Q: What is the target?

A: A carrier domain-containing protein from the PVC group of bacteria, possibly just one domain of it. Every structure and outcome here is computed, and none is measured.

Q: The target sequence is MKDNKDIVKKITDYIATNYSDRVDMTRLPMQGGLISYLGIDSMHSLEILIDMESIFGIEITDELLSIKLVDNVEYLTETISRILCKTG

The starting antibody Fv, numbered sequentially along each chain, is VH: EVKLVESGGGLVQPGGSRKLSCAASGFTLRNYAMAWVRQAPGKGPEWVAFIIKIFNEEYYADTVTGRFTISRENAKNTLYLEMSSLRSEDTAMYYCARLNVRGRYGRPIDYWGQGTSVTVSS VL: DVVMTQTPLSLPVSLGDQASISCRSSQSLVDGLGNIYLHWYLQKPGQSPKLLIYKVSNRFSGVPDRFSGSGSGTDFTLKISRVEAEDLGVYFCSQFTSVPFTFGGGTKLEIK

In silico complex, binder last:
């Protein structure tokens, strides 16, 4: 199992790098509401998921894709962790 | 090599229907936002429709809403545009377009097909 | 809808000249995240458009360094430092910040 703290750190570092300009990273919602907090649209959401595939070297298959993956950092972390465990 | 090949155009009478196809190769269609863009002679391109798999979302220009339907068939790596109630102002070259939604590119159309011509005339 | 206005509509040049094409949007293209989704395309005669510059100033793969983009807010410029015959055609700017995504009407680069 990958360390979920390492996965969370990479996700939050990504958000900080790409979205921090008007966003308080200390108030980042981790358990739902990220989409509204970042003020992003469907295109941004797709971009985020594609970037997660690149960062973690994974493929997120169609059956795993959902709005919840972008909206909920903890759920995204769990999903990435499961994918990495399957390959590792 | 990324390729997008449109087909299904031609001459059609007003009120008629057409189904355009776009065969994609060199990439997996499901991993991208895909669009149809049209260009009337001597005019700039016009965004017609796009589809985003993750949300089952389809977006249409106001000029085609209710008349056109975008869809895709991932097993065949093919994008479609079903057009009905065609009007003379729909006469254009129709392009299949792939949006590069990776974070550093910012969703430009990175590949256009060669286009298929639709002419709506009596 | 965001209106994209290009000037000039036609730009006659001699080979080797510098060329400059302007694109103005009816509203700011800076989104709430600071991104500017302003892109440029070149359409050569009888061909489909091809991506030239993305996000204001970034050259797409295979685009020569004589092409450069700049601008901010509502005013954007594409420059060609030394025009070559293969650069002739119609240039389109576009905004992909707001739905519906919109394009300029084009600038035709042609020989004097």

Where does it sit?

A: Mainly on the target helix running from S42 past I50. Target M43 lies against VH A33, F50, I52, L99, V101 and R107, and VL F101. VH CDR-H2 reaches toward target L49, D62 and I67, while VL CDR-L1 meets target Y19.

Q: What does VL F101→R do?

A: Predicted binding is much weaker. This CDR-L3 ring rests on target M43, and with arginine no reliable pose emerges. A charge may suit that greasy contact poorly in these surroundings.

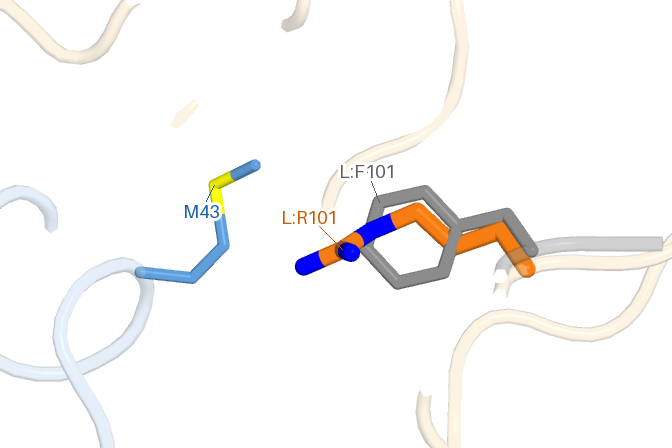
VL F101→R, overlaid on the earlier pose near target M43, with the old side chain gray, the new orange and target residues blue. Dashes in these pictures mark polar contacts in a single prediction; the description keeps to bonds found in a majority of the models.

Q: And VH G103→Y + VH R107→V + VL F101→W?

A: The variant is predicted to bind far more weakly, with no dependable pose. Valine cannot reproduce VH R107's salt bridge to target D41 or hydrogen bond to H44, though the added rings could also be responsible.

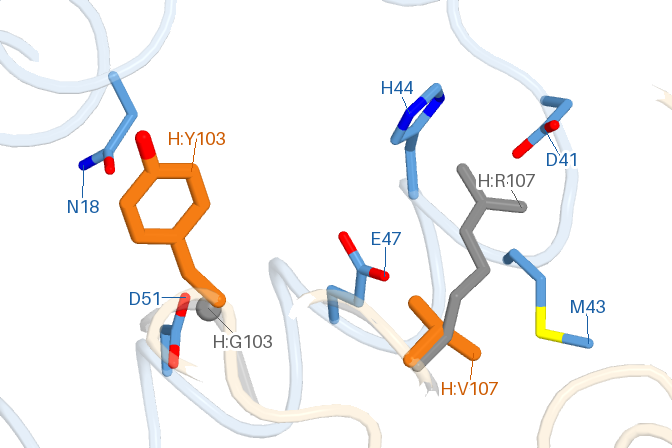
VH G103→Y + VH R107→V, overlaid on the earlier pose near target D41, M43, H44 and E47.

Q: What about VH I54→A + VL V30→L + VL G32→Y + VL L33→W?

A: It is predicted to bind more tightly and becomes the incumbent. In CDR-L1, tryptophan extends leucine's contact with target Y19 to R22 and L38, and tyrosine hydrogen-bonds to R22, which glycine only grazed. VL L30 makes no lasting contact. VH residue 54 trades target L49 for L65, while VH F55 gains target L46, L49 and S66. Broader packing plausibly helps, but no swap is isolated.

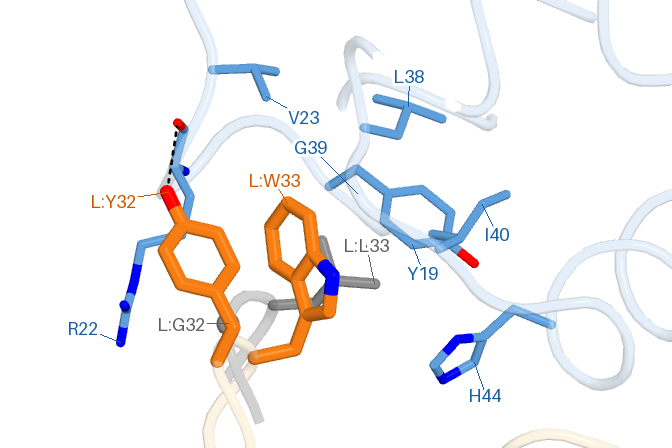
VL L33→W + VL G32→Y with target Y19, R22 and L38.

Q: How does VH K53→V + VL Y32→N + VL F101→R fare?

A: Predicted binding is stronger, so all three carry forward. VH residue 53 stays off the target, VL N32 keeps a backbone hydrogen bond to target R22, and VL R101 gives up target M43. Elsewhere, VH R102 gains a salt bridge to target E47. The contacts don't explain why VL R101 is tolerated now; its effect seems to depend on context.

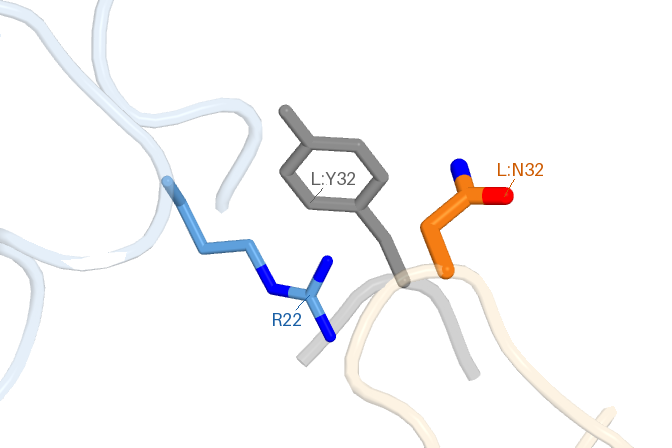
VL Y32→N beside target R22.

Q: What happens with VH A54→V?

A: The swap is computed to be unfavorable. Valine packs against target L65, which alanine only brushes, but VH V101 loses target M43 and VH R102 loses target E47. The extra bulk may shift the fit.

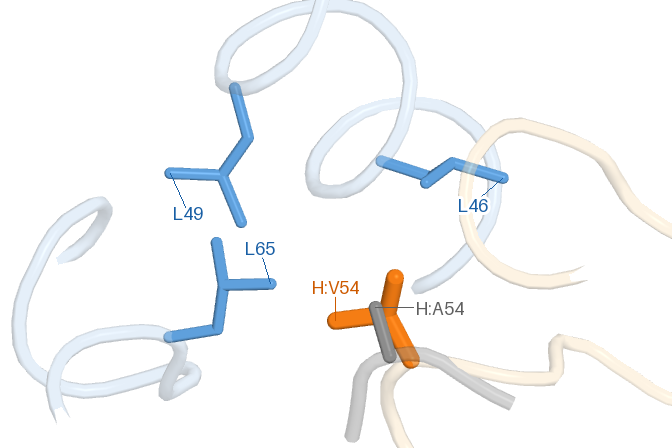
VH A54→V among target L46, L49 and L65.

Q: And VH N31→V + VH Y59→L + VH N100→R + VL W33→Q?

A: This variant is predicted to bind more weakly. VH V31 gains packing on target I50, but VH L59 and R100 lose faint contacts. VL Q33 holds target R22 while dropping Y19, L38 and I40, so losing the broad indole surface may contribute.

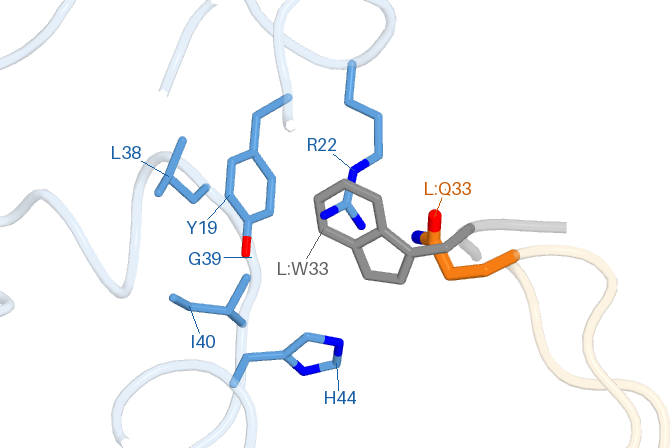
VL W33→Q near target Y19, R22, L38 and I40.

Q: What of VH R30→Q + VH N100→T + VH G103→L + VH R107→F?

A: Predicted binding is far weaker, and the pose is uncertain. The swaps remove the arginines that pair with target E53 and D41, and enlarge a glycine whose backbone bonds to target E47. Any of these could matter.

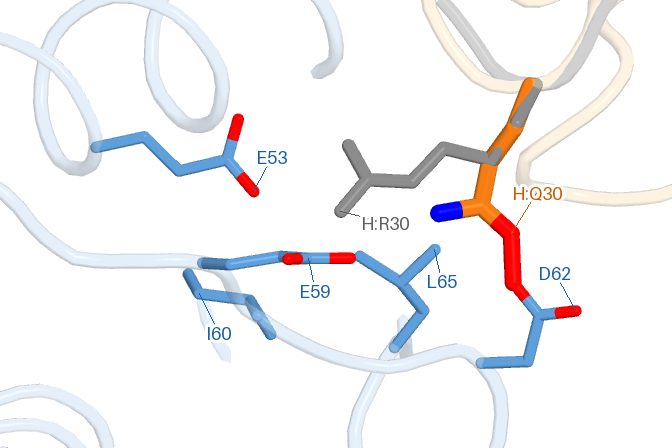
VH R30→Q near target E53, I60 and L65.

Q: What does VH I52→D do?

A: It is computed to be strongly unfavorable, leaving no trustworthy pose. This CDR-H2 isoleucine lies against target S42 and M43, where burying a carboxylate is probably costly.

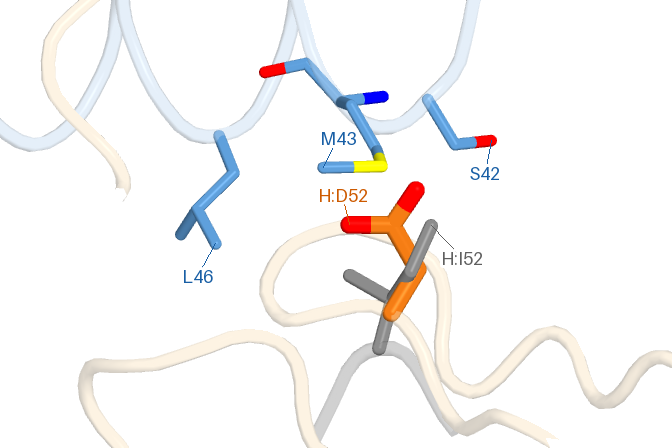
VH I52→D, overlaid on the earlier pose near target S42, M43 and L46.

Q: And VH R30→N + VH F55→Q + VH R107→L?

A: The variant is predicted to bind much more weakly, again without a credible pose. Both arginines' salt bridges become impossible, and a polar amide replaces the ring covering target L46, L49 and I67. Their shares cannot be separated.

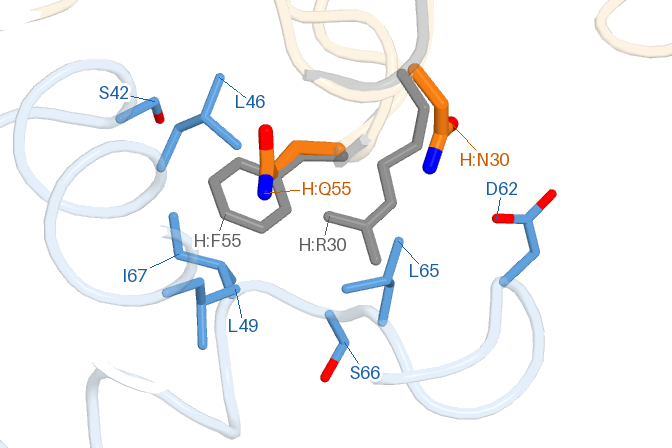
VH F55→Q + VH R30→N, overlaid on the earlier pose near target L46, L49, L65 and I67.

Q: How about VH N31→G + VH Y59→R + VH R107→M?

A: Predicted binding is weaker. VH G31 still grazes target I50, and VH R59 loses a faint touch on target S42. Methionine preserves packing on target M43 and H44 but not arginine's salt bridge or hydrogen bond, hinting that those polar links count.

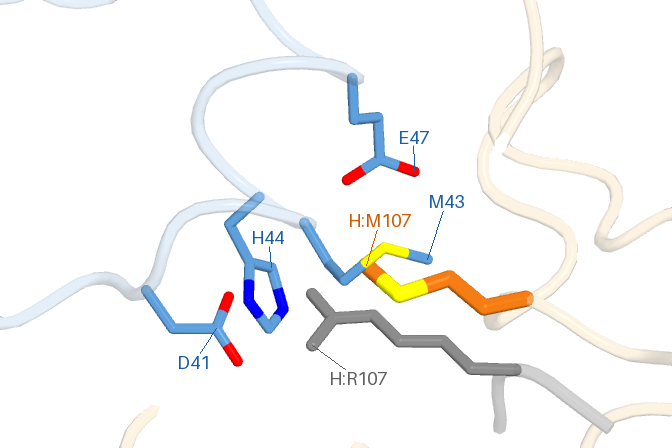
VH R107→M with target D41, M43, H44 and E47.

Q: And VH F55→M?

A: That swap is computed to be highly unfavorable. Methionine retains target S45, L46 and L49 but lets go of S42, S66 and I67. A flexible chain apparently covers this patch less well than the flat ring.

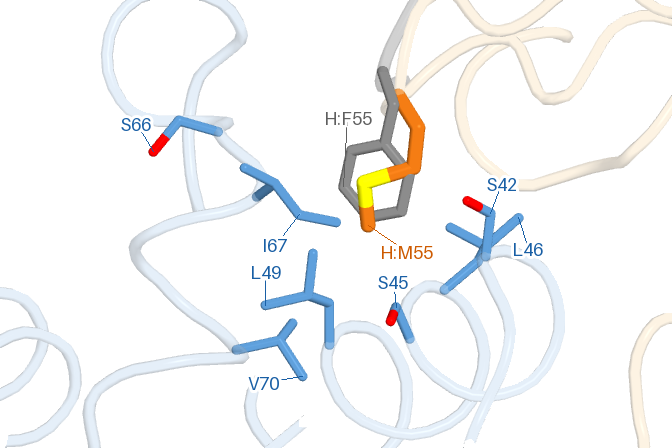
VH F55→M among target S42, L46, L49, S66 and I67.

Q: What does VH V101→P do?

A: The variant is predicted to bind more tightly and is the new incumbent. Proline keeps valine's contact with target L46 but loses M43. VH I52 gains target L46, and VH R107 switches its salt bridge from target D41 to E47. Proline may stiffen CDR-H3 in a useful shape.

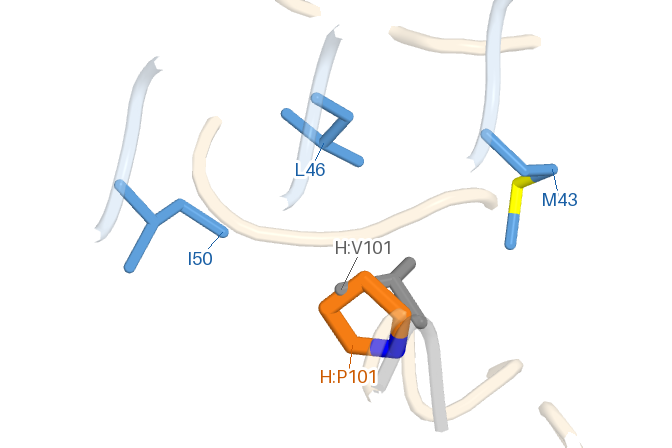
VH V101→P beside target M43, L46 and I50.

Q: What about VH I52→V + VH F55→Y + VH E57→D + VH Y59→E?

A: Predicted binding is much weaker, conservative as most of these look. VH V52 no longer reaches target M43, and VH E59 loses the hydrogen bond to target S42 that VH D57 keeps. VH Y55 preserves the ring's packing and adds a bond to target S45's backbone, which does not rescue the combination.

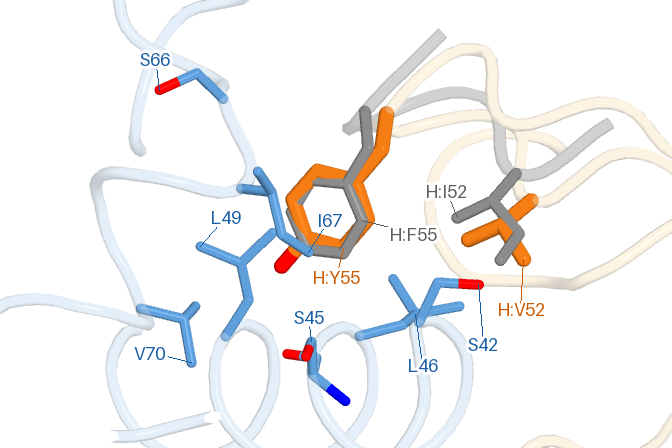
VH F55→Y + VH I52→V near target S42, S45, L46 and I67.

Q: And VH A33→G?

A: It is computed to be very unfavorable, with no settled pose. Removing this CDR-H1 methyl from target M43 may leave a gap or loosen the loop in this background.

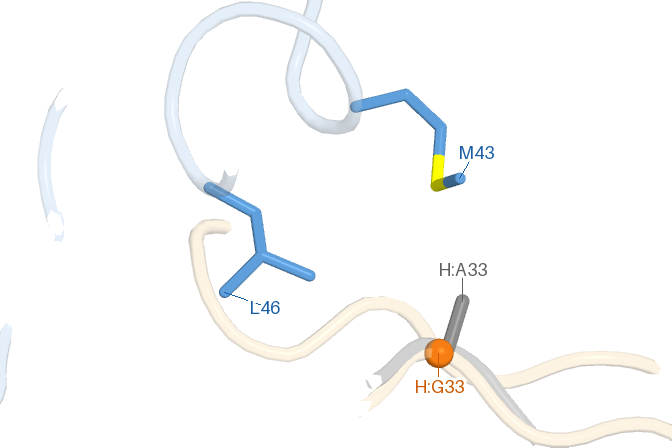
VH A33→G, overlaid on the earlier pose near target M43 and L46.

Q: How does VH A54→V + VH R107→Q + VL W33→Q fare?

A: It is predicted to bind far more weakly, and no convincing pose appears. It repeats the unfavorable valine, removes the charge facing target E47, and strips the ring from target Y19 and R22. These costs may add up.

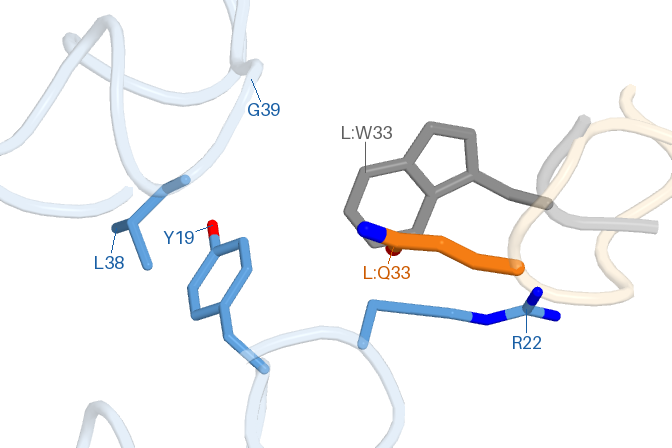
VL W33→Q near target Y19, R22 and L38.

Q: What about VH A33→G + VH L99→T + VH R104→E?

A: Predicted binding is stronger, and this becomes the incumbent. VH G33 only skims target M43, VH T99 packs against it as leucine did, and VH P101 gains target E47. VH residue 104 has no stable contact before or after. One or both partner swaps apparently offset the glycine, but the contacts don't show how.

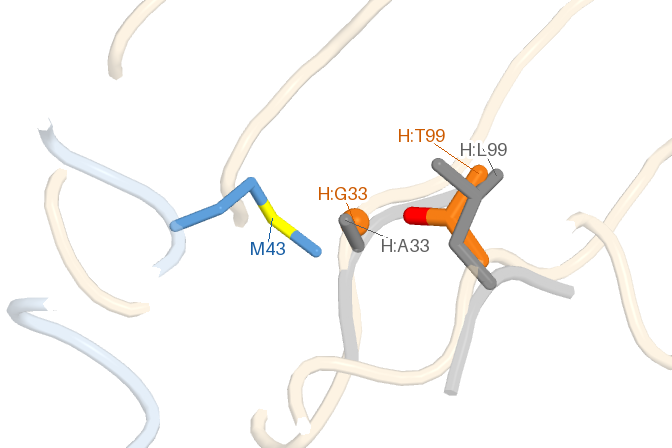
VH A33→G + VH L99→T beside target M43.

Q: And VH F55→W + VH P101→R + VH R107→N?

A: The set is computed to be strongly unfavorable. Tryptophan reaches further, adding target S42 and V70, but VH R101 trades target L46 and E47 for I50, and VH N107 loses hold of the target. The CDR-H3 losses may outweigh the larger ring's contacts.

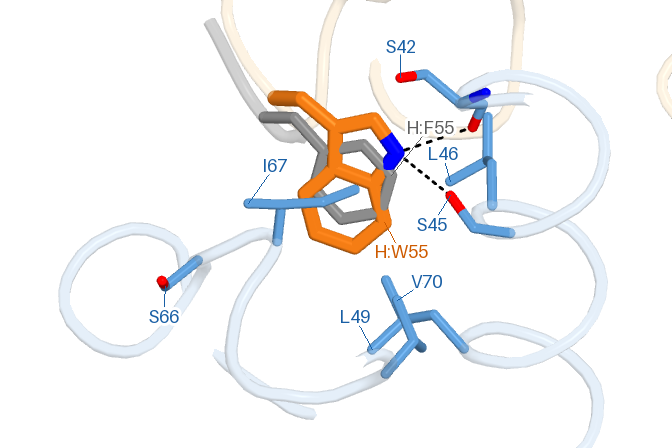
VH F55→W among target S42, L46, L49, I67 and V70.

Q: What of VH I52→Y + VH G103→A + VL N32→R + VL G34→K?

A: Predicted binding is far weaker, with the pose unresolved. Tyrosine may crowd target M43 and L46, alanine may disturb the backbone bond to target E47, and the new VL charges could repel target R22.

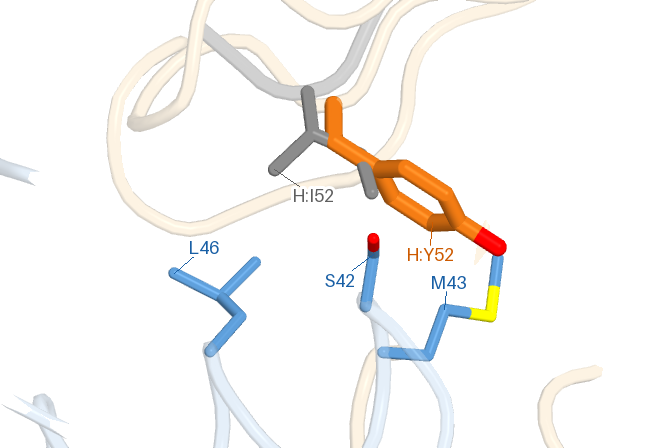
VH I52→Y, overlaid on the earlier pose near target S42, M43 and L46.

Q: Which design comes out best?

A: The incumbent from VH A33→G + VH L99→T + VH R104→E, predicted to bind much more tightly than the start, with a confidently modelled interface. It also carries VH V53, A54 and P101, and VL L30, N32, W33 and R101.

Its sequence is VH: EVKLVESGGGLVQPGGSRKLSCAASGFTLRNYGMAWVRQAPGKGPEWVAFIIVAFNEEYYADTVTGRFTISRENAKNTLYLEMSSLRSEDTAMYYCARTNPRGEYGRPIDYWGQGTSVTVSS VL: DVVMTQTPLSLPVSLGDQASISCRSSQSLLDNWGNIYLHWYLQKPGQSPKLLIYKVSNRFSGVPDRFSGSGSGTDFTLKISRVEAEDLGVYFCSQFTSVPRTFGGGTKLEIK

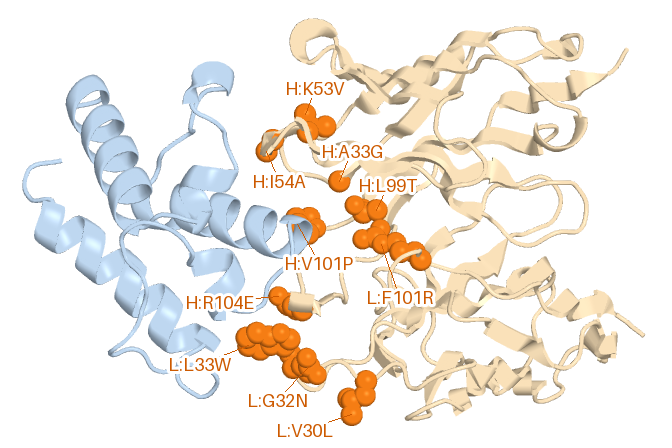
The whole final complex, target pale blue and binder pale orange, with side chains that differ from the start as orange spheres.

Q: What does this target want from a binder?

A: The predictions favor nonpolar cover for target M43, L46, L49 and I67, from VH F50, isoleucine at VH 52, phenylalanine at VH 55 and proline at VH 101, with a small residue at VH 54. They favor VH R30, R102 and R107 facing target E53, D51 and E47, and VL W33 over target Y19 and R22, though no single swap isolates these.

They disfavor an acid at VH 52, methionine at VH 55 and every combination replacing VH R107 or G103. VH G33 and VL R101 are computed to be unfavorable as lone swaps, and appear in improved designs only alongside other changes.